# Side-chain swaps in a nanobody against a DUF317 protein

The target is a DUF317 domain-containing protein, or possibly one domain of it, and the binder is a 117-residue nanobody.

Target sequence: MNQCTAVALLPPPAYAVALADPGQSPEAGHVLCELGEGHAEDHAAMLWDQDGWPGSAVWVRWDAGDARLAPLPWCSVLDPRDADAACGLFAGHPAAHDWEVVDPTGAAITEELARLHPHLFR

Starting design: QVQLVESGGGLVQPGGSLRLSCAASRSIISRFEVGWYRQAPGKERESVASHGILYPPEYADSVKGRFTISRDNAKNTVYLQMNSLKPEDTAVYYCTTKREFFPPRSWGQGTQVTVSS

A model of the two together, with the target as the first chain:
Amino acid sequence: MNQCTAVALLPPPAYAVALADPGQSPEAGHVLCELGEGHAEDHAAMLWDQDGWPGSAVWVRWDAGDARLAPLPWCSVLDPRDADAACGLFAGHPAAHDWEVVDPTGAAITEELARLHPHLFR
Amino acid sequence: QVQLVESGGGLVQPGGSLRLSCAASRSIISRFEVGWYRQAPGKERESVASHGILYPPEYADSVKGRFTISRDNAKNTVYLQMNSLKPEDTAVYYCTTKREFFPPRSWGQGTQVTVSS
Repeated sequence: MNQCTAVALLPPPAYAVALADPGQSPEAGHVLCELGEGHAEDHAAMLWDQDGWPGSAVWVRWDAGDARLAPLPWCSVLDPRDADAACGLFAGHPAAHDWEVVDPTGAAITEELARLHPHLFR
Repeated sequence: QVQLVESGGGLVQPGGSLRLSCAASRSIISRFEVGWYRQAPGKERESVASHGILYPPEYADSVKGRFTISRDNAKNTVYLQMNSLKPEDTAVYYCTTKREFFPPRSWGQGTQVTVSS
């Protein structure tokens, strides 16, 4: 299943903003939605793991207008290829589990880089 | 919480090889930059190898040509192949995952590598 193609801009880190000269604009970061394509729910990308209760990771969630941060518990479904690992998405996520979602552009770039620079891979 | 577990360290003679493994408890390594860091006694933790999704692997100058980072998404595992080991490679090796512009959020417990005769 292909990855959703939605993109969100993230504000630059506070330290970059604090160090900017007047008239400079620190560059915003960006993330791709990490869900499988065809979902009706808000888009999602995981930012960092959050230890402790109740949330397990902090996600950015967005639609056409607004982005927000949300702590969400981890999905509990085990990877059929590795029973010691669980899905890397949030509990109750739409569409396919993490291991079934592929970014075709990222995959193509990785293949080309491995072809051009084999000594840097494996 | 994502757990990262390093293994494969040990005692090896100079010129030897080791392969370190880092197993993740979540299927996430396909979406994040992966990296290996090391810390020798009395020194700061330093980056050894890293691999972002859209970039070729990068290595510290001291290990270029000797070390290779790789990942196997089906096994949720990151590897560091270490060849031509030198005494100065002696350290605890840590793996991590992170998103660009954010500090590493997940660290393993580390695995000891000792290169000595």

Residues are numbered sequentially along each chain, not by an antibody scheme, and belong to the binder unless labelled as the target's. Every structure and outcome here is a computed prediction, untested by experiment.

The starting design meets the target with all three CDR loops and part of its framework. In CDR1, S25, R26 and S27 lie along the target loop that runs from W74 to G88, while R31 forms salt bridges with target E34 and D98. In CDR3, R99 also pairs with target E34, and F101, F102 and R105 cover a largely nonpolar patch that includes target L10, G29, L47 and W48. CDR2 rests near the target's C-terminus, against L113, L120 and F121.

Each round is compared with the working design, the best so far, and its swaps are carried forward only if it ranks better.

1. R26S/S106G is predicted to be strongly deleterious, and the variant cannot be placed on the target with confidence. R26 had packed against target W74 and A86 and hydrogen-bonded to the backbone of target C75 and C87. Serine is too short to do the same. S106 only grazed target D49, so losing the arginine is the likelier cause.

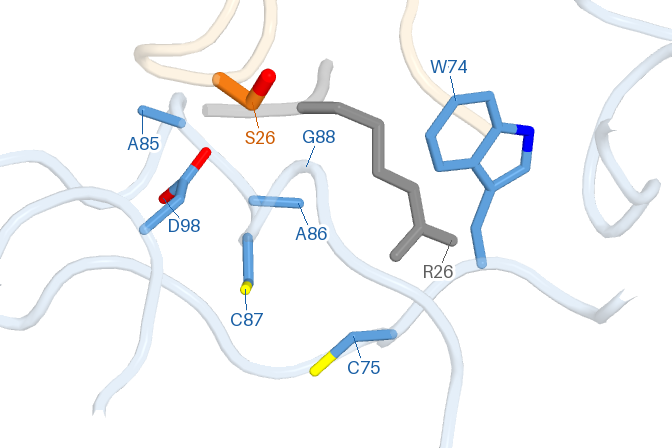
R26S near target W74, C75, A86 and C87, with the old side chain gray, the new one orange and target residues blue. Each close-up shows one of several predicted models, with close polar atoms joined by dashes; only those that persist from model to model count as bonds in the text.

2. R26G/R105G ranks far worse, with no reliable binding geometry. Glycine removes both the R26 side chain from the target loop and the R105 side chain from target W48. An arginine's long stem can pack against an aromatic ring, so these swaps sacrifice surface as well as charge. Their effects cannot be separated here.

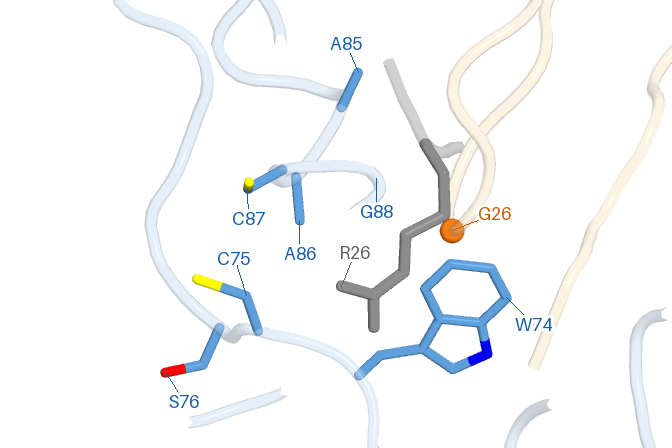
R26G overlaid on the earlier pose, near target W74, C75 and C87.

3. With R26Q/S30G/R31G/F32L, predicted affinity is much lower and the placement is uncertain. Glutamine can donate hydrogen bonds, but lacks the reach and charge of R26. Glycine at 31 cannot keep the salt bridges to target E34 and D98. S30 had no consistent contact and F32 lay against target M46, but no single swap can be blamed.

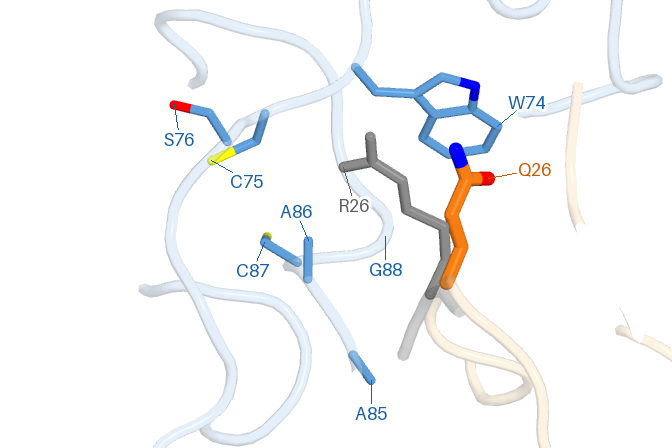
R26Q overlaid on the earlier pose, beside target W74, C75 and C87.

4. S27H/P57Y is predicted to be neutral and is not kept. H27 preserves the backbone hydrogen bond to target A86, adds one to target D79, and packs against target A85, D98 and W99. However, Y57 loses the proline's contact with target L120 and F121, R31 parts from target D98, and N76 loses its hydrogen bonds to target D79 and D82. Gains and losses may cancel.

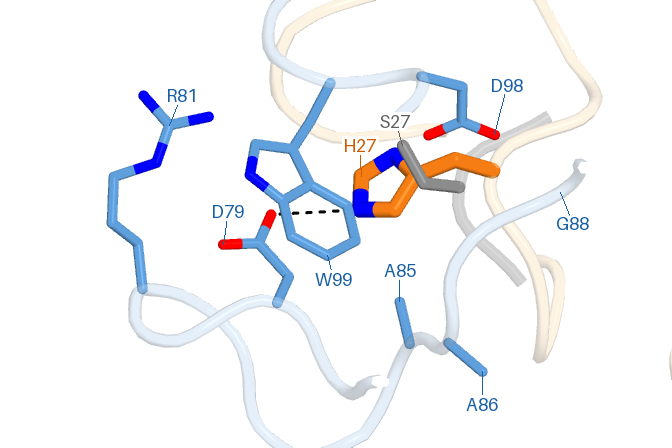
S27H among target D79, A85, A86, D98 and W99.

5. L54E/F102N is expected to reduce affinity. F102 had covered target L10, L47 and W48, whereas the smaller, polar asparagine makes no steady contact, probably leaving that hydrophobic patch poorly covered. Position 54 goes from brushing target G106, I109 and L113 to brushing target H30. N76 also loses its contacts with the target loop.

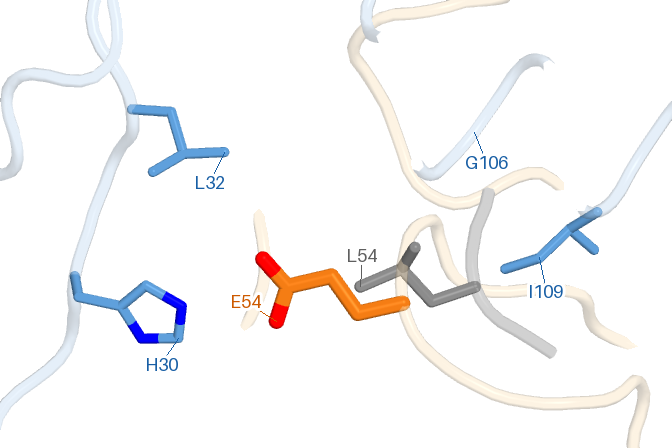
L54E with target H30, G106 and I109.

6. S27T/F32I is predicted to be severely damaging, and no confident complex forms. S27 had made a backbone hydrogen bond with target A86, and F32 had packed on target M46. The swaps look conservative, but both new side chains branch at the beta carbon. That could strain CDR1, although the contacts do not establish a cause.

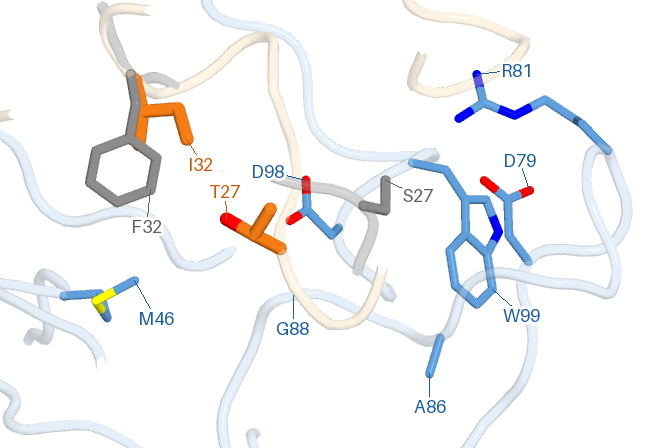
S27T and F32I overlaid on the earlier pose, with target M46, D79 and A86.

7. R26W/L54F ranks far worse and leaves the binder without a dependable position. Tryptophan offers a broad surface, but cannot reproduce the way arginine's flexible tip bonds to the backbone of target C75 and C87. L54 had only marginal contact with the target helix around I109, which makes position 26 the stronger suspect.

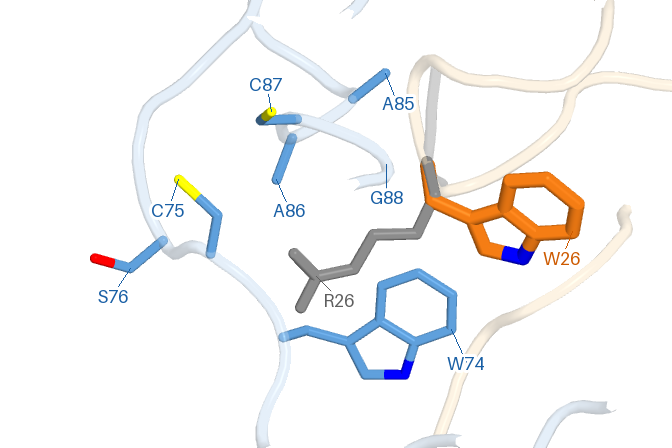
R26W overlaid on the earlier pose, near target W74, C75 and C87.

8. S27T/F32S/Y55E/Y59W is expected to reduce affinity sharply, with no trustworthy pose. Serine removes the bulk that met target M46, glutamate puts a charge near target L113, and tryptophan lacks the hydroxyl with which Y59 could bond to the backbone of target L120. S27T recurs from round 6, which raises suspicion without isolating it.

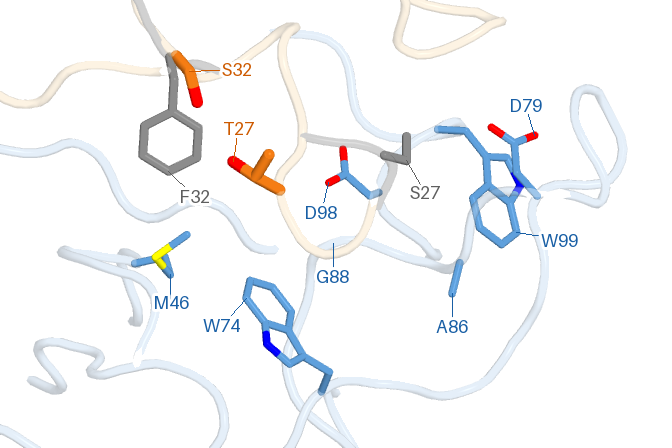
S27T and F32S overlaid on the earlier pose, with target M46, D79 and A86.

9. Predicted affinity is far lower for L54S/P57N/Y59R/R99F, whose placement is unresolved. R99 had formed a salt bridge with target E34 and a hydrogen bond to the backbone of target M46, and phenylalanine can make neither. The CDR2 swaps also put polar groups near target L113, L120 and F121, so either loop could be responsible.

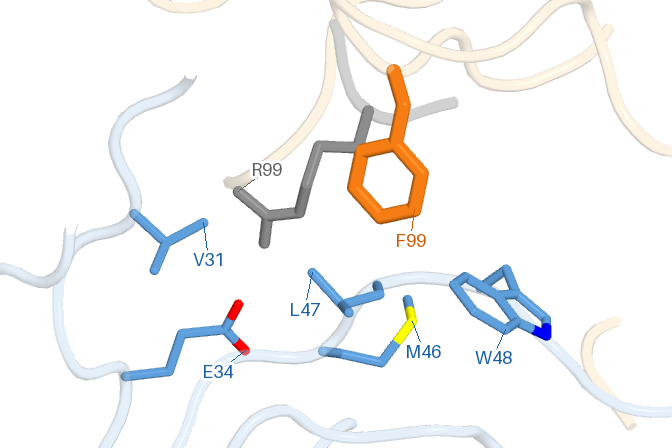
R99F beside target V31, E34, M46 and L47.

10. F32L/L54F/R99K/F102L is predicted to be beneficial and becomes the working design. L32 still packs on target M46, and F54 settles against target G106. K99 gives up the arginine's contact with target V31 but keeps the salt bridge to target E34 and the bond to the M46 backbone. L102 holds on to target L47 and W48 while trading target L10 for P13 and Y15. Nearby, F101 picks up target V31, and the P103 backbone bonds to target Y15. CDR3 plausibly fits better with its essential chemistry intact, though the credit belongs to the set. The result also suggests that F32L and L54F were not the main problems in rounds 3 and 7.

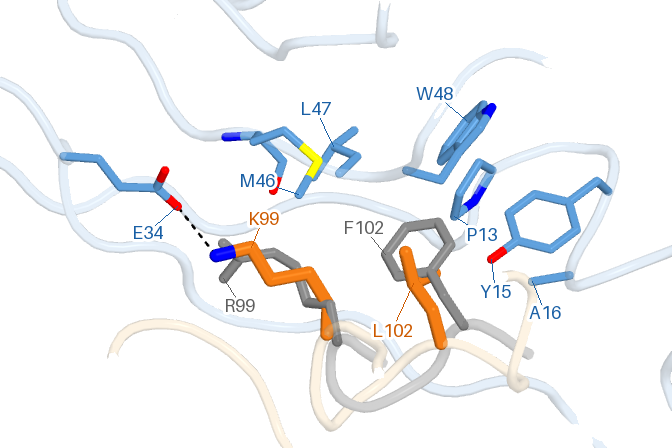
F102L and R99K with target P13, Y15, E34, M46, L47 and W48.

11. I53L/Y55F is predicted to be tolerated, but brings no gain and is set aside. The backbone hydrogen bond from position 53 to target T110 fades to a slight touch. Y55 had only skimmed target L113 and F121, and F55 still skims the latter. These positions appear peripheral enough to accept similar side chains.

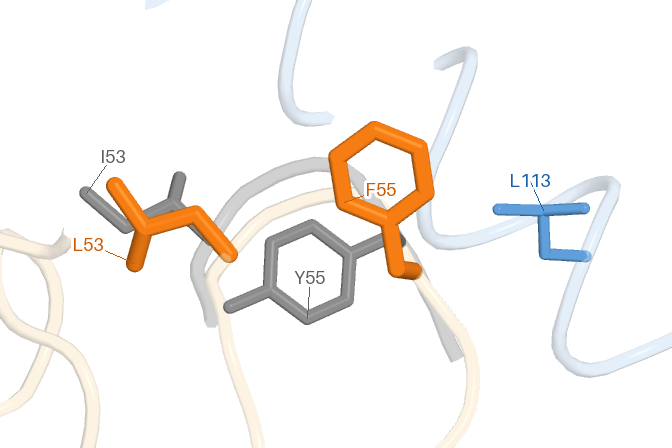
I53L and Y55F near target L113.

12. R26S/S27A/I28G/L102D ranks far worse, and the predicted complex is unreliable. Besides removing the R26 side chain, it deletes the S27 hydroxyl, which now bonds to target D98, and the I28 side chain that packs on target W74 and G88. Aspartate also brings a charge to the hydrophobic site at target L47 and W48. Any of these could contribute.

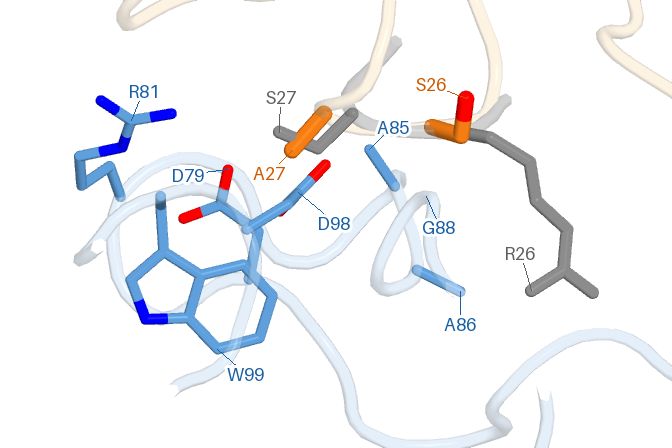
S27A and R26S overlaid on the earlier pose, with target D79, A86 and D98.

13. G52A/E58K is expected to enhance affinity, and both swaps join the working design. Neither position has a steady target contact before or after, so direct contacts do not explain the gain. Alanine might stiffen CDR2, and lysine might suit the target's overall acidity. Elsewhere, S27 gains a hydrogen bond to target D79 and R26 packs on target A86, while P56 leaves target L120 and R19 comes close to the like-charged target R122.

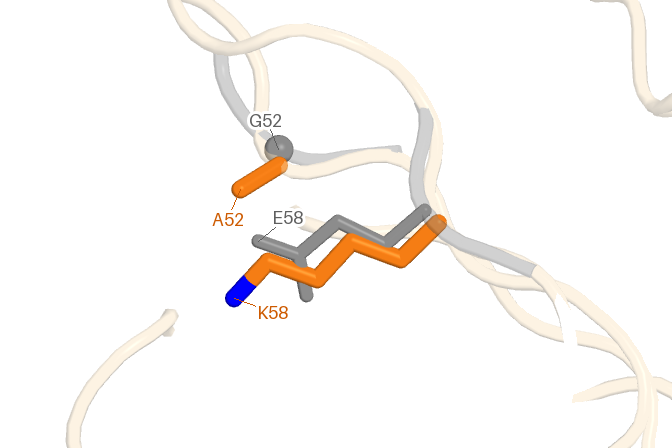
G52A and E58K, with no target residue close enough to be drawn.

14. R26V/S27Q/I28Y/H51V is predicted to be highly deleterious, with no convincing docked arrangement. Valine cannot make the R26 hydrogen bonds. Glutamine and tyrosine enlarge the side chains that met target D79 and D98 (S27) and target W74 and G88 (I28). H51V also removes a ring from target L120 and F121. Disruption of CDR1 is plausible, but is not isolated.

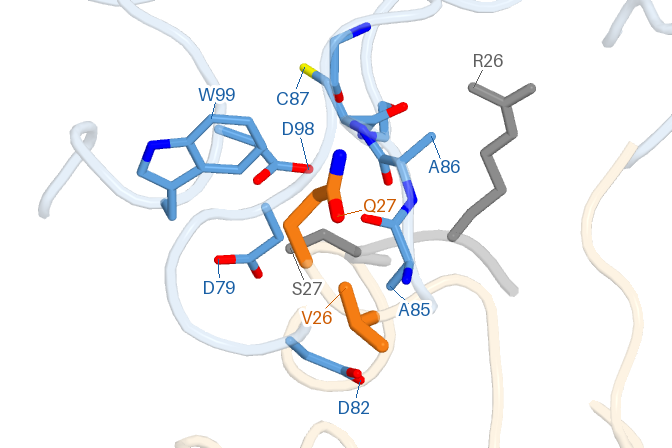
S27Q and R26V overlaid on the earlier pose, with target D79, A86, C87 and D98.

15. For R31N/P57K/P103R/R105K, predicted affinity is much lower and the pose is in doubt. Neutral asparagine cannot form the R31 salt bridges to target E34 and D98. Flexible, charged residues replace the prolines that packed on target H117 and L120 (P57) and target Y15, A16 and L19 (P103). Lysine at 105, beside target Y15 and W48, is chemically the mildest change.

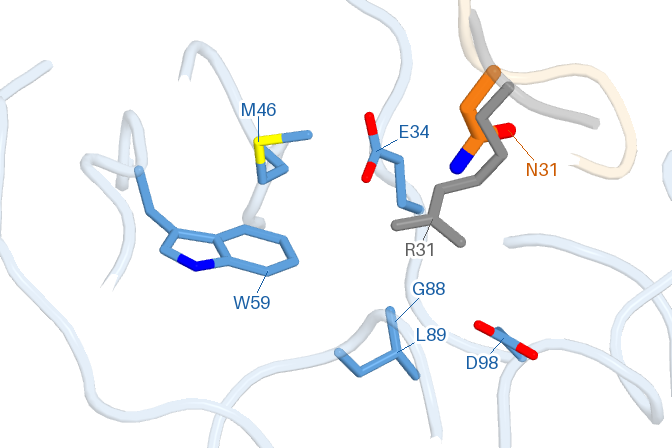
R31N overlaid on the earlier pose, near target E34, G88 and D98.

16. I53P/F54G/Y55L/R105G is expected to reduce affinity greatly. F54 had packed against target G106 and I109, while glycine only grazes that helix. Positions 53 and 55 lose their light touch on target L113, and H51 comes away from target L120 and F121, suggesting a reshaped CDR2. G105 also gives up target Y15 and W48, so the damage may be spread over both loops.

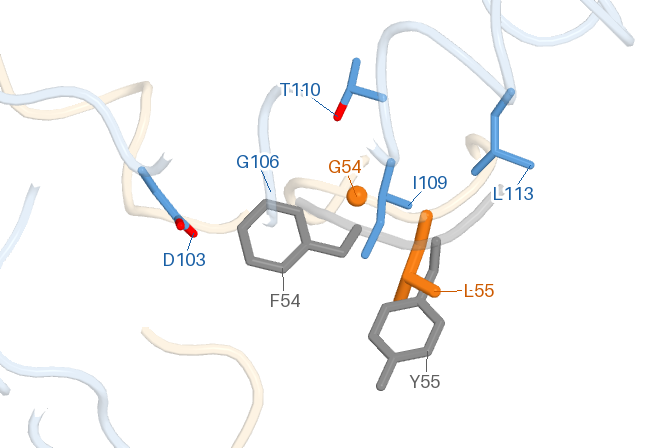
F54G and Y55L beside target G106, I109, T110 and L113.

17. I53F/F101Q/L102R/P103E ranks far worse. Position 53 stays marginal, but CDR3 loses much of its packing. Q101 leaves target L10, G29 and V31, and R102 reaches target L10 in place of P13, L47 and W48. E103 keeps target Y15 but loses A16 and L19, and R105 slips off target W48. As in round 5, polar side chains appear poorly matched to this hydrophobic surface.

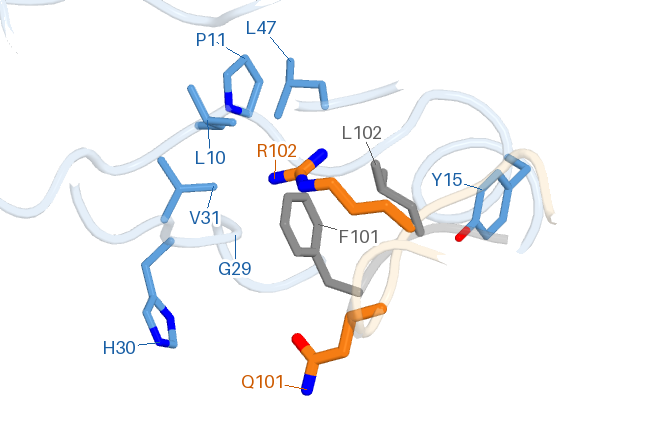
L102R and F101Q with target L10, Y15, G29, V31 and L47.

18. K99N/R105K is predicted to be deleterious. N99 still bonds to the backbone of target M46, but loses the salt bridge to target E34 and the packing on target L47. K105 keeps the arginine's contacts with target Y15 and W48. The contacts therefore point to position 99, where a long, positive side chain seems to matter.

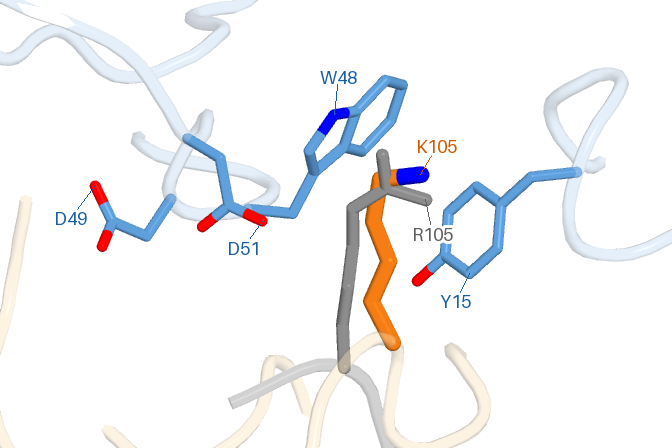
R105K beside target Y15, W48 and D49.

19. R26Y/Y55F is predicted to be very damaging. Y26 still packs on target W74 and A86, but the hydrogen bonds to the backbone of target C75 and C87 disappear, as do those from S27 to target D79 and D98. F55 loses only a faint touch on target L113, and that swap was part of a neutral pair in round 11. Packing alone therefore seems insufficient at position 26.

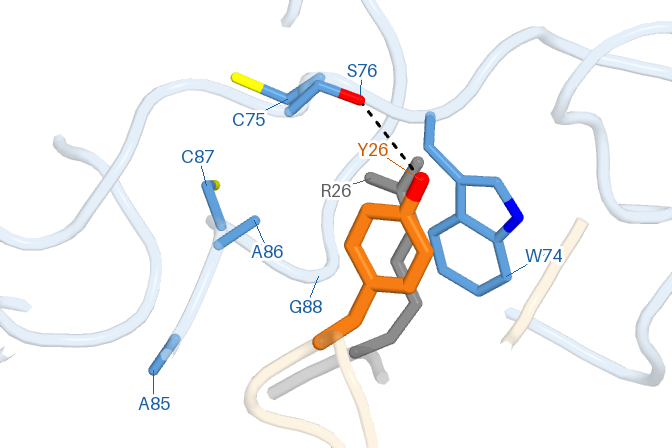
R26Y beside target W74, C75, A86 and C87.

The best design overall comes from round 13 and carries F32L/G52A/L54F/E58K/R99K/F102L. It ranks far better than the start, and its interface is predicted with confidence.

Final design: QVQLVESGGGLVQPGGSLRLSCAASRSIISRLEVGWYRQAPGKERESVASHAIFYPPKYADSVKGRFTISRDNAKNTVYLQMNSLKPEDTAVYYCTTKKEFLPPRSWGQGTQVTVSS

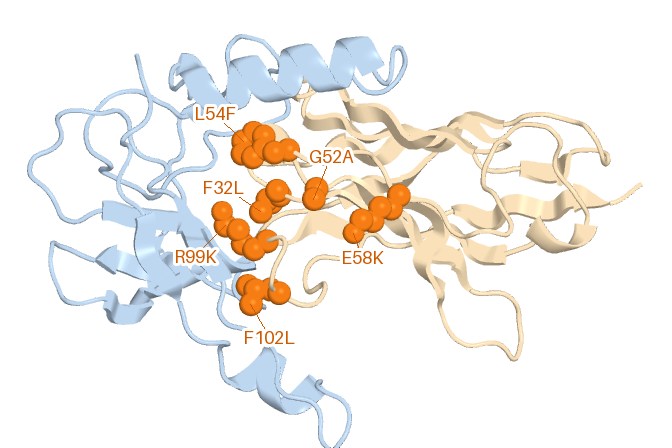
The whole final complex, with the target pale blue, the binder pale orange and side chains that differ from the start as orange spheres.

The predictions favor keeping CDR1 closely fitted to the target's W74 to G88 loop. Arginine at 26 has the strongest support: it combines packing with hydrogen bonds to the target backbone, and every variant replacing it ranks far worse, though each carries other swaps too. S27 bonds to target D79 and D98 and I28 supplies nonpolar packing, while leucine or phenylalanine at 32 covers target M46.

Around target E34, the predictions favor long, positive side chains: arginine at 31, and lysine or arginine at 99. The neighbouring patch of target L10, P13, Y15, V31, L47 and W48 suits nonpolar F101, L102 and P103, with a long side chain at 105. In CDR2, the favored design packs F54 against the target helix at G106 and I109, and H51 and P57 against target L120. It also includes A52 and K58, whose joint benefit remains unexplained.

The changes to avoid, on these predictions, are replacing R26, removing the positive charge at 31 or 99, putting polar or charged residues at 101 to 103, and cutting packing side chains back to glycine. Beta-branched residues at 27 and 32 also deserve caution.